# Editing a nanobody against serine acetyltransferase

The target was a serine acetyltransferase from Enterobacterales, and the binder was a 119-residue nanobody. Every structure and binding outcome here was computed, and none was measured.

Target sequence: MRTETKYKIYADFFRASRKSGIARLIKSLFQQNYVGFNYIFTLRLHNDFHAKKRNIFERICFRLLVKNLKRLQIKYGIEIPHQASIGEGLLIPHFGGIVIHPNVKIGKNCTILQGVTIGNNLFKSREDVATIGDNVTIAAGAKIVGPVTIGDNVTIGANSVVTSDIEPNCIVAGMPAKIISRKESIVLNTDYLSFDEYQKR

Starting nanobody: EVQLVESGGGLVQPGGSLRLSCAASGRTSSIFQMGWFRQAPGQEREFVALITWDGSYTDYSDSAKGRFTISRDNAKNTVYLQMNSLKPEDTGVYFCAAQLGLSAEELYWGQGTQVTVSS

Computed backbone of the complex, before any changes:
Amino acid sequence: MRTETKYKIYADFFRASRKSGIARLIKSLFQQNYVGFNYIFTLRLHNDFHAKKRNIFERICFRLLVKNLKRLQIKYGIEIPHQASIGEGLLIPHFGGIVIHPNVKIGKNCTILQGVTIGNNLFKSREDVATIGDNVTIAAGAKIVGPVTIGDNVTIGANSVVTSDIEPNCIVAGMPAKIISRKESIVLNTDYLSFDEYQKR
Amino acid sequence: EVQLVESGGGLVQPGGSLRLSCAASGRTSSIFQMGWFRQAPGQEREFVALITWDGSYTDYSDSAKGRFTISRDNAKNTVYLQMNSLKPEDTGVYFCAAQLGLSAEELYWGQGTQVTVSS
Repeated sequence: MRTETKYKIYADFFRASRKSGIARLIKSLFQQNYVGFNYIFTLRLHNDFHAKKRNIFERICFRLLVKNLKRLQIKYGIEIPHQASIGEGLLIPHFGGIVIHPNVKIGKNCTILQGVTIGNNLFKSREDVATIGDNVTIAAGAKIVGPVTIGDNVTIGANSVVTSDIEPNCIVAGMPAKIISRKESIVLNTDYLSFDEYQKR
Repeated sequence: EVQLVESGGGLVQPGGSLRLSCAASGRTSSIFQMGWFRQAPGQEREFVALITWDGSYTDYSDSAKGRFTISRDNAKNTVYLQMNSLKPEDTGVYFCAAQLGLSAEELYWGQGTQVTVSS
């Protein structure tokens, strides 16, 4: 497993639990409260495998991993495809009704609540979807539609509809979403080691 | 599969008004948004207006803003385009379109209705 993938899993687990270490990670995979992390862990493993040259046995294992990811998507209603580019520290506190377009790009420390949809707008662009910065929180039921840029440290309020670019360091809400506050967003459990610090250990 | 049927096109003098209708049938529960494109002879289709199926959001092209209003009637599965202060450059075939879901690959299209603005 590549060091970059190990780091992402470390950060994801820390976001979900404030814990680290393989024994604690393995325990969490059997707990009902870690469904979101279990999905993210499976997604990270899939993407690590996808990036490698594979012998015949590894190709079989990869097909099984692809099938398992699809089963988790259906079982828990978490549709984040392997093509989506998502930085470390992804947090999914609740499952159900999550739908993310494969072309989405998301920075680090994103929080995605239940019922969130990030999709295209074919009236504007065939394939273009959102590019989302670091430390963004997407509250329950929010919809992000079409090719928008969402800056760092943005909070998107529950059931909001985002159809325009959002500058960094604000809170938006409504249909369509408008800036309601310029106060700092609070993003939980981001005090994990940096990549450089992680590598020194 | 969704079918879209436009109506309300015609000939009108500059400064006049028309109201286009688009009735949707079939699997209408899958519709995320509907809207209008137009095509002048020899030109590519251009966006005019859209409305989300729940009516929460509308958007317009620059040329349509202030003159055109998109609306919907939930009971009739119908979207309307009210076109006021019409200009000769608004002439063309107006197509209704629908997007089914947020990961759709293609729009569904109606057959189009002709709008002609001429003295």

Residues are numbered sequentially along each chain, with no antibody numbering scheme.

The starting design sat across the target's N120–K124 loop and nearby strands. Binder residues Q33, F37, F47, L50, A97 and L107 surrounded target F123, while binder D59 formed a salt bridge with target K124. In CDR3, Q99 and the backbones of L102 and A104 hydrogen-bonded to target N120. Binder F32 rested on target V145, and binder Y57 on target T163.

## 1. F32V and Q33R

Given F32V and Q33R, the model expected diminished binding, so the starting design remained the current lead. In CDR1, F32 had covered target V145, while Q33 had hydrogen-bonded to target N121 and leaned on F123. The variant had no reliable pose. Either the smaller valine or the long, charged arginine could have been responsible.

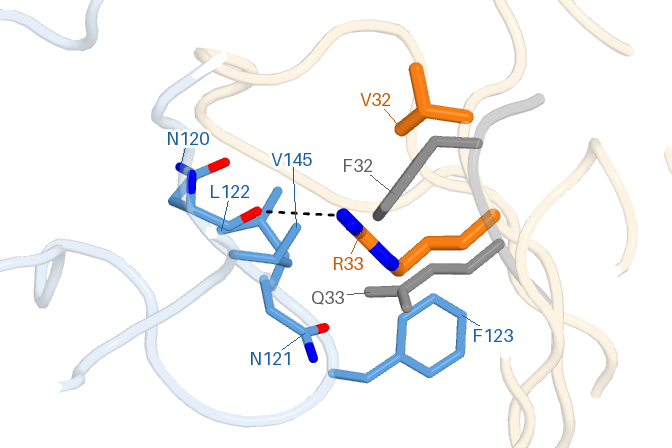
Binder edits F32V and Q33R beside target N121, F123 and V145, with old side chains gray, new ones orange and target residues blue. Dashes in these pictures mark polar contacts in a single prediction; only those that persist from model to model count as bonds in the text.

## 2. Y57I

For Y57I, the computed outcome was positive for binding, and the variant became the current lead. This CDR2 position gave up its hydrogen bond to target T163 but kept touching it, and now also met V161, M175 and P176. Binder L102 picked up target K143. The branched isoleucine probably suited this largely nonpolar patch better than tyrosine did.

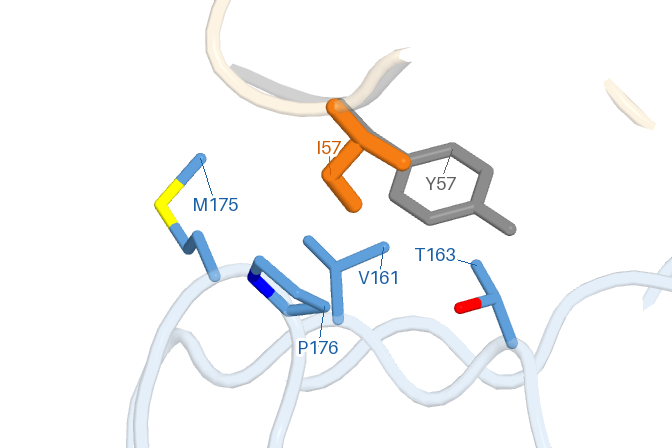
Y57I with target V161, T163, M175 and P176.

## 3. Q33M and W53R

With Q33M and W53R set against the current lead, the predicted advantage went to the variant, and both edits were carried forward. M33 replaced the hydrogen bond to target N121 with packing and stayed against F123, a plausible fit for a flexible, nonpolar side chain. Position 53 in CDR2 made no consistent contact before or after, and binder L102 lost target G119. Methionine offered the easier explanation, but neither edit was tested alone.

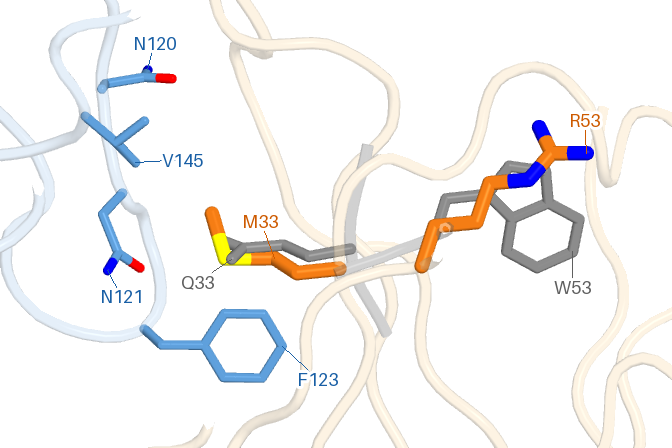
Q33M and W53R with target N120, N121, F123 and V145.

## 4. F32P and D59P

The binder bearing F32P and D59P was predicted to fall far behind the current lead, and could not be placed with confidence. Proline offered neither the ring that had covered target V145 nor the charge that had paired with K124. It may also have distorted the CDR1 or CDR2 backbone.

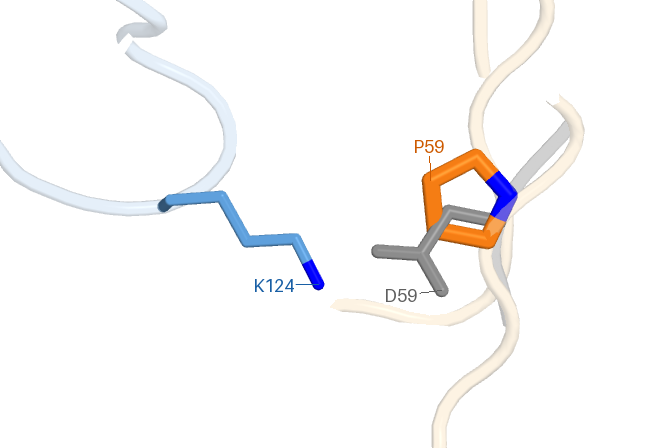
D59P near target K124, with the variant laid onto the earlier design's pose.

## 5. L102F and L107Y

Given L102F and L107Y, the model expected greatly diminished binding and found no convincing pose. In CDR3, L102 had fitted against target T117, K143 and V145, and L107 against L122 and F123. Rigid aromatic rings may have been too bulky for one or both sites.

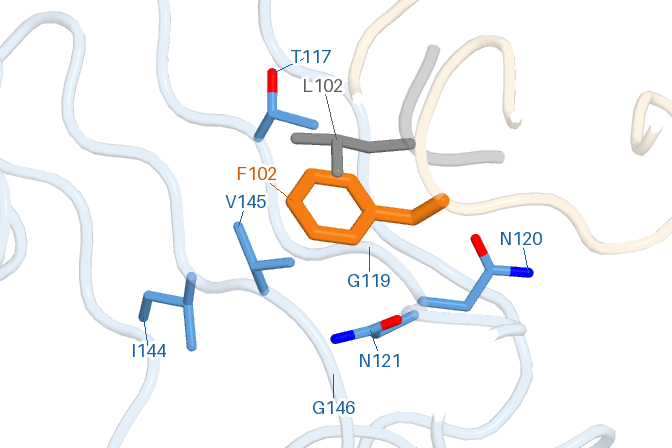
L102F near target T117, N120 and V145, with the variant laid onto the earlier design's pose.

## 6. L102R

For L102R, the computed outcome was negative for binding. Arginine kept the backbone hydrogen bond to target N120, added a hydrogen bond to T117 and reached V99, but left K143 and V145. Elsewhere, binder D54 formed a salt bridge with target K143, binder S103 met target H101, and binder I57 traded target P176 for V145. These new contacts apparently did not make up for leucine's compact fit.

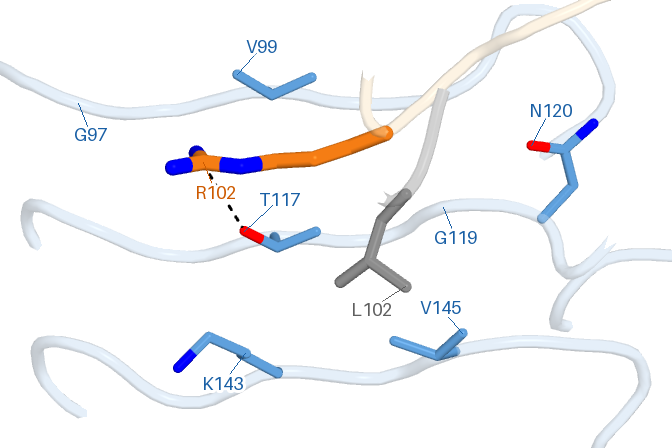
L102R with target V99, T117, N120, K143 and V145.

## 7. E105R and E106K

With E105R and E106K set against the current lead, the prediction was roughly a tie, and the edits were not kept. Both CDR3 positions only grazed target L122 before and after, and position 106 lost a faint contact with R126. Reversing both charges changed little, probably because they lay at the rim of the interface.

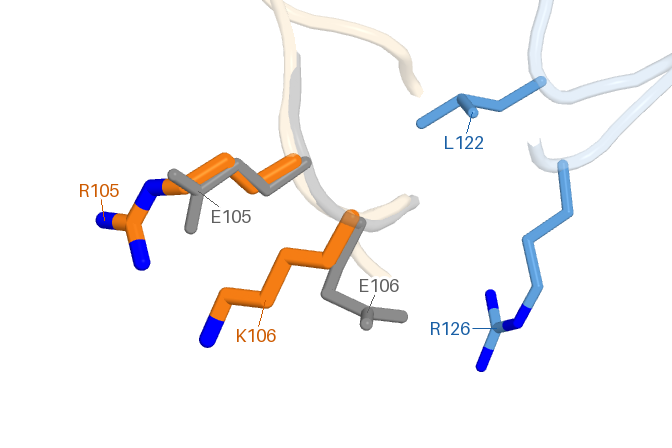
E105R and E106K with target L122 and R126.

## 8. Q99E and A104S

The binder bearing Q99E and A104S did far worse than the current lead in the prediction, with no dependable pose. Q99 had hydrogen-bonded to the side chain of target N120 and the backbones of N120 and L122. A104 had bound N120 through its own backbone, which serine could in principle still do. Suspicion therefore fell on glutamate, which lacks glutamine's amide donor, though this pair could not settle it.

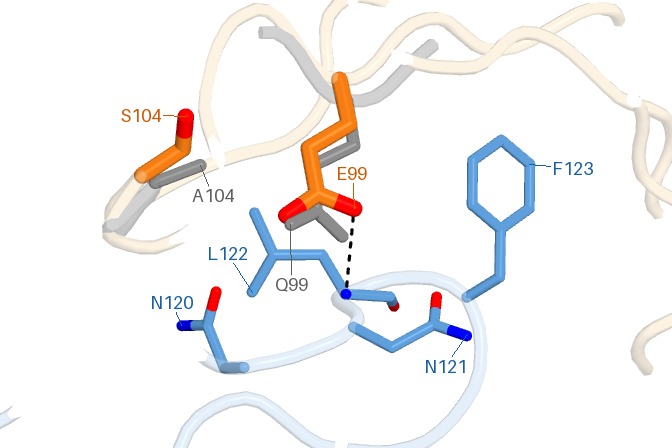
Q99E and A104S beside the target's N120–F123 stretch.

## 9. F32Y and M33R

Given F32Y and M33R, the model expected much weaker binding and could not place the nanobody reliably. F32 had lain against target V145, and M33 against N121 and F123. As in the first variant, arginine at 33 accompanied an uncertain pose, suggesting that charge was unwelcome in the pocket around target F123. Both times, however, position 32 had changed too.

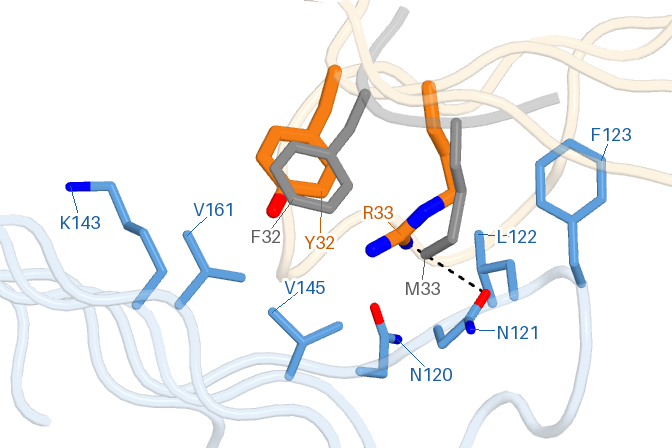
F32Y and M33R with target N121, F123, K143 and V145.

## 10. G35L and S56Y

For G35L and S56Y, the computed outcome was strongly negative for binding, and no trustworthy pose emerged. Binder G35 had just brushed target F123, and S56 in CDR2 had rested on target M175. Both edits added considerable bulk, and leucine may have filled space that the F123 ring needed.

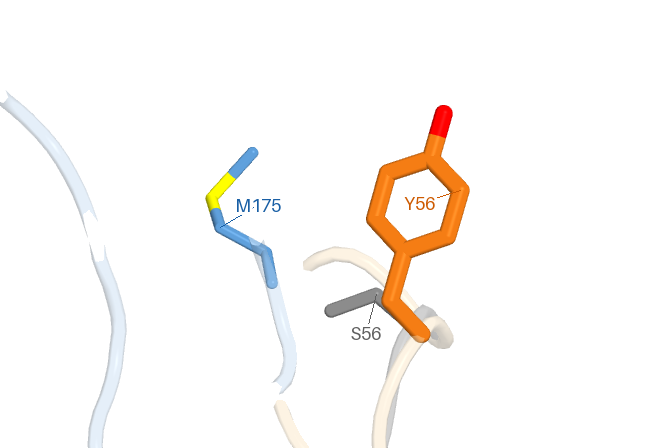
S56Y near target M175, with the variant laid onto the earlier design's pose.

## 11. L102F and E105A

With L102F and E105A set against the current lead, the predicted advantage stayed with the lead. F102 kept target T117, K143 and the backbone bond to N120, but lost V145, as arginine had. A105 only skimmed target L122 and R126. Since position 105 had already tolerated a charge reversal, the phenylalanine was the likelier cause.

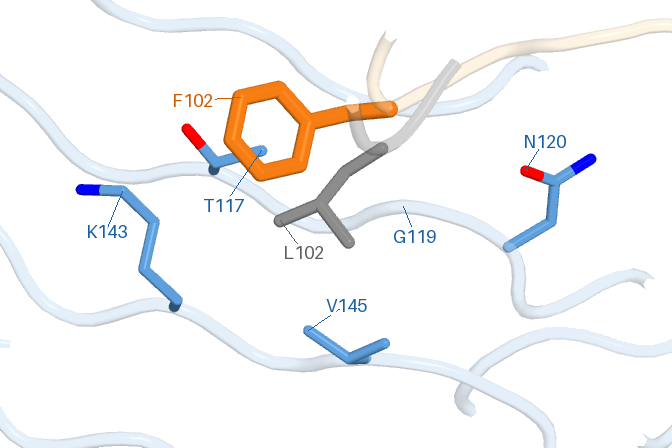
L102F with target T117, N120, K143 and V145.

## 12. A98F

The binder bearing A98F was predicted to underperform the current lead by a wide margin. Alanine had lightly touched target F123, whereas phenylalanine made no lasting target contact, and binder L102 regained target G119. These small changes did not explain the drop. The ring may have disturbed the base of CDR3.

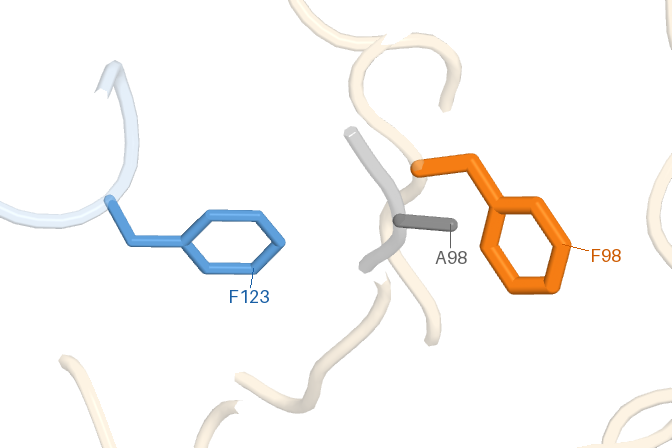
A98F with target F123.

## 13. Q99E

Given Q99E alone, the model expected sharply diminished binding. Glutamate still lay against target L122 and hydrogen-bonded to its backbone, but lost the bonds to N120. Binder F47 also lost target K124. The two side chains have nearly the same shape, so the likely cause was replacing a neutral amide, which can donate hydrogen bonds, with a charged group that only accepts them.

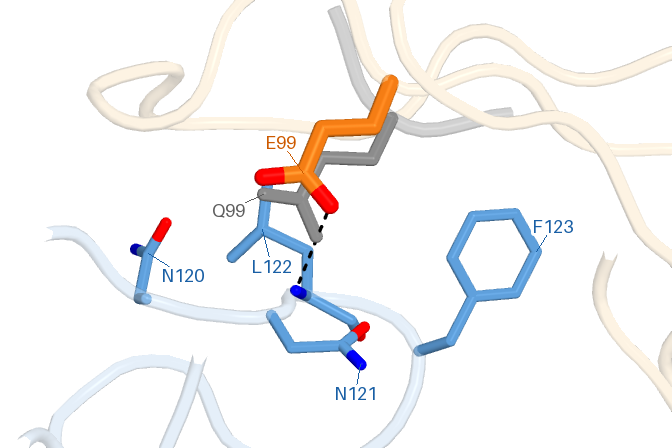
Q99E with target N120, N121, L122 and F123.

## 14. G35R and E105R

For G35R and E105R, the computed outcome was heavily negative for binding, and the pose was uncertain. The original residues had only grazed target F123 and L122, respectively. Because E105R had been tolerated alongside E106K, G35R was the stronger suspect. Like leucine before it, arginine may have crowded the space for target F123.

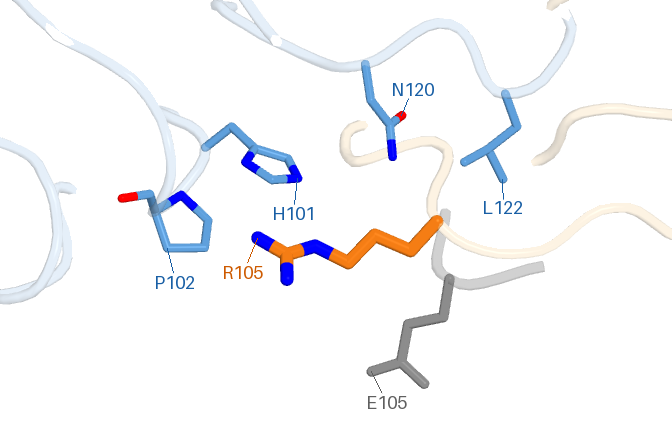
E105R near target H101, N120 and L122, with the variant laid onto the earlier design's pose.

## 15. F32Y and S103M

With F32Y and S103M set against the current lead, the predicted advantage went to the variant, and both edits were kept. In CDR3, S103 had only skimmed target V99 and N120, whereas the longer methionine settled against V99, I100 and H101. Y32 loosened its contact with target V145 and grazed K143 and V161. The added methionine packing was the likelier source of the gain, although it was not isolated. Tyrosine's presence here also pointed further toward M33R as the problem in variant 9.

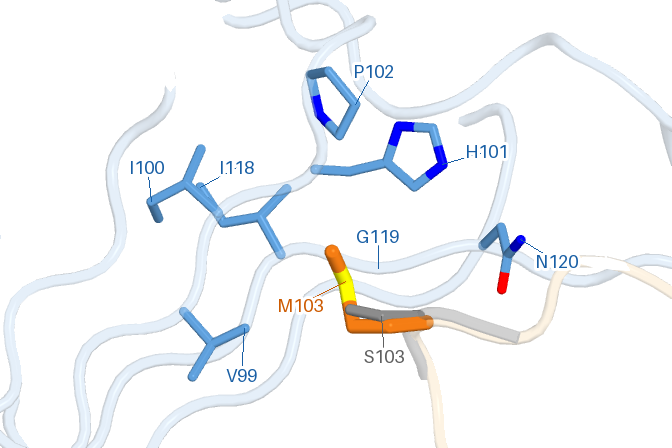
S103M with target V99, I100, H101 and N120.

## The final design and what the target wants

The best design overall carried F32Y, Q33M, W53R, Y57I and S103M. Its interface was confidently modelled, and it was predicted to bind far better than the starting design.

Final nanobody: EVQLVESGGGLVQPGGSLRLSCAASGRTSSIYMMGWFRQAPGQEREFVALITRDGSITDYSDSAKGRFTISRDNAKNTVYLQMNSLKPEDTGVYFCAAQLGLMAEELYWGQGTQVTVSS

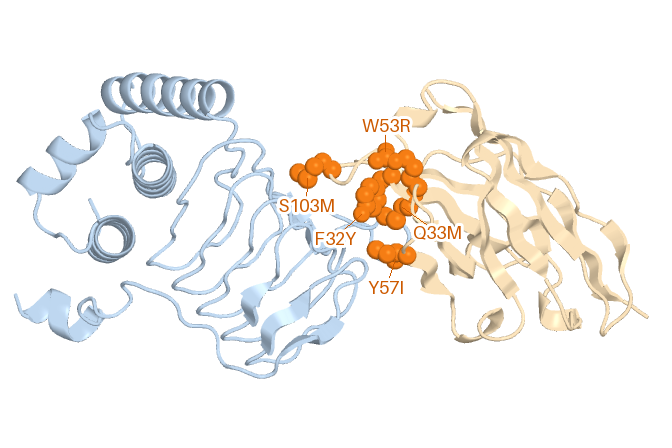
The final complex, with the target pale blue, the binder pale orange and side chains that differ from the start shown as orange spheres.

The predictions favored a nonpolar pocket around target F123, lined by binder M33, F37, F47, L50, A97 and L107. Beside it, they favored a neutral amide at binder Q99 to hydrogen-bond with target N120 and L122, supported by backbone bonds from L102 and A104 to N120. Binder D59 kept its salt bridge with target K124, though its value was never tested alone.

Around this core, the favored designs used aliphatic side chains: I57 against target V161, T163 and P176, L102 against T117, K143 and V145, and M103 against V99–H101. Charge at binder positions 105 and 106 appeared to matter little.

The clearest edits to avoid, each predicted to weaken binding on its own, were Q99E, A98F and L102R. Paired edits also argued, less firmly, against arginine at 33, bulk at 35, aromatic rings at 102 or 107, and proline at 32 or 59.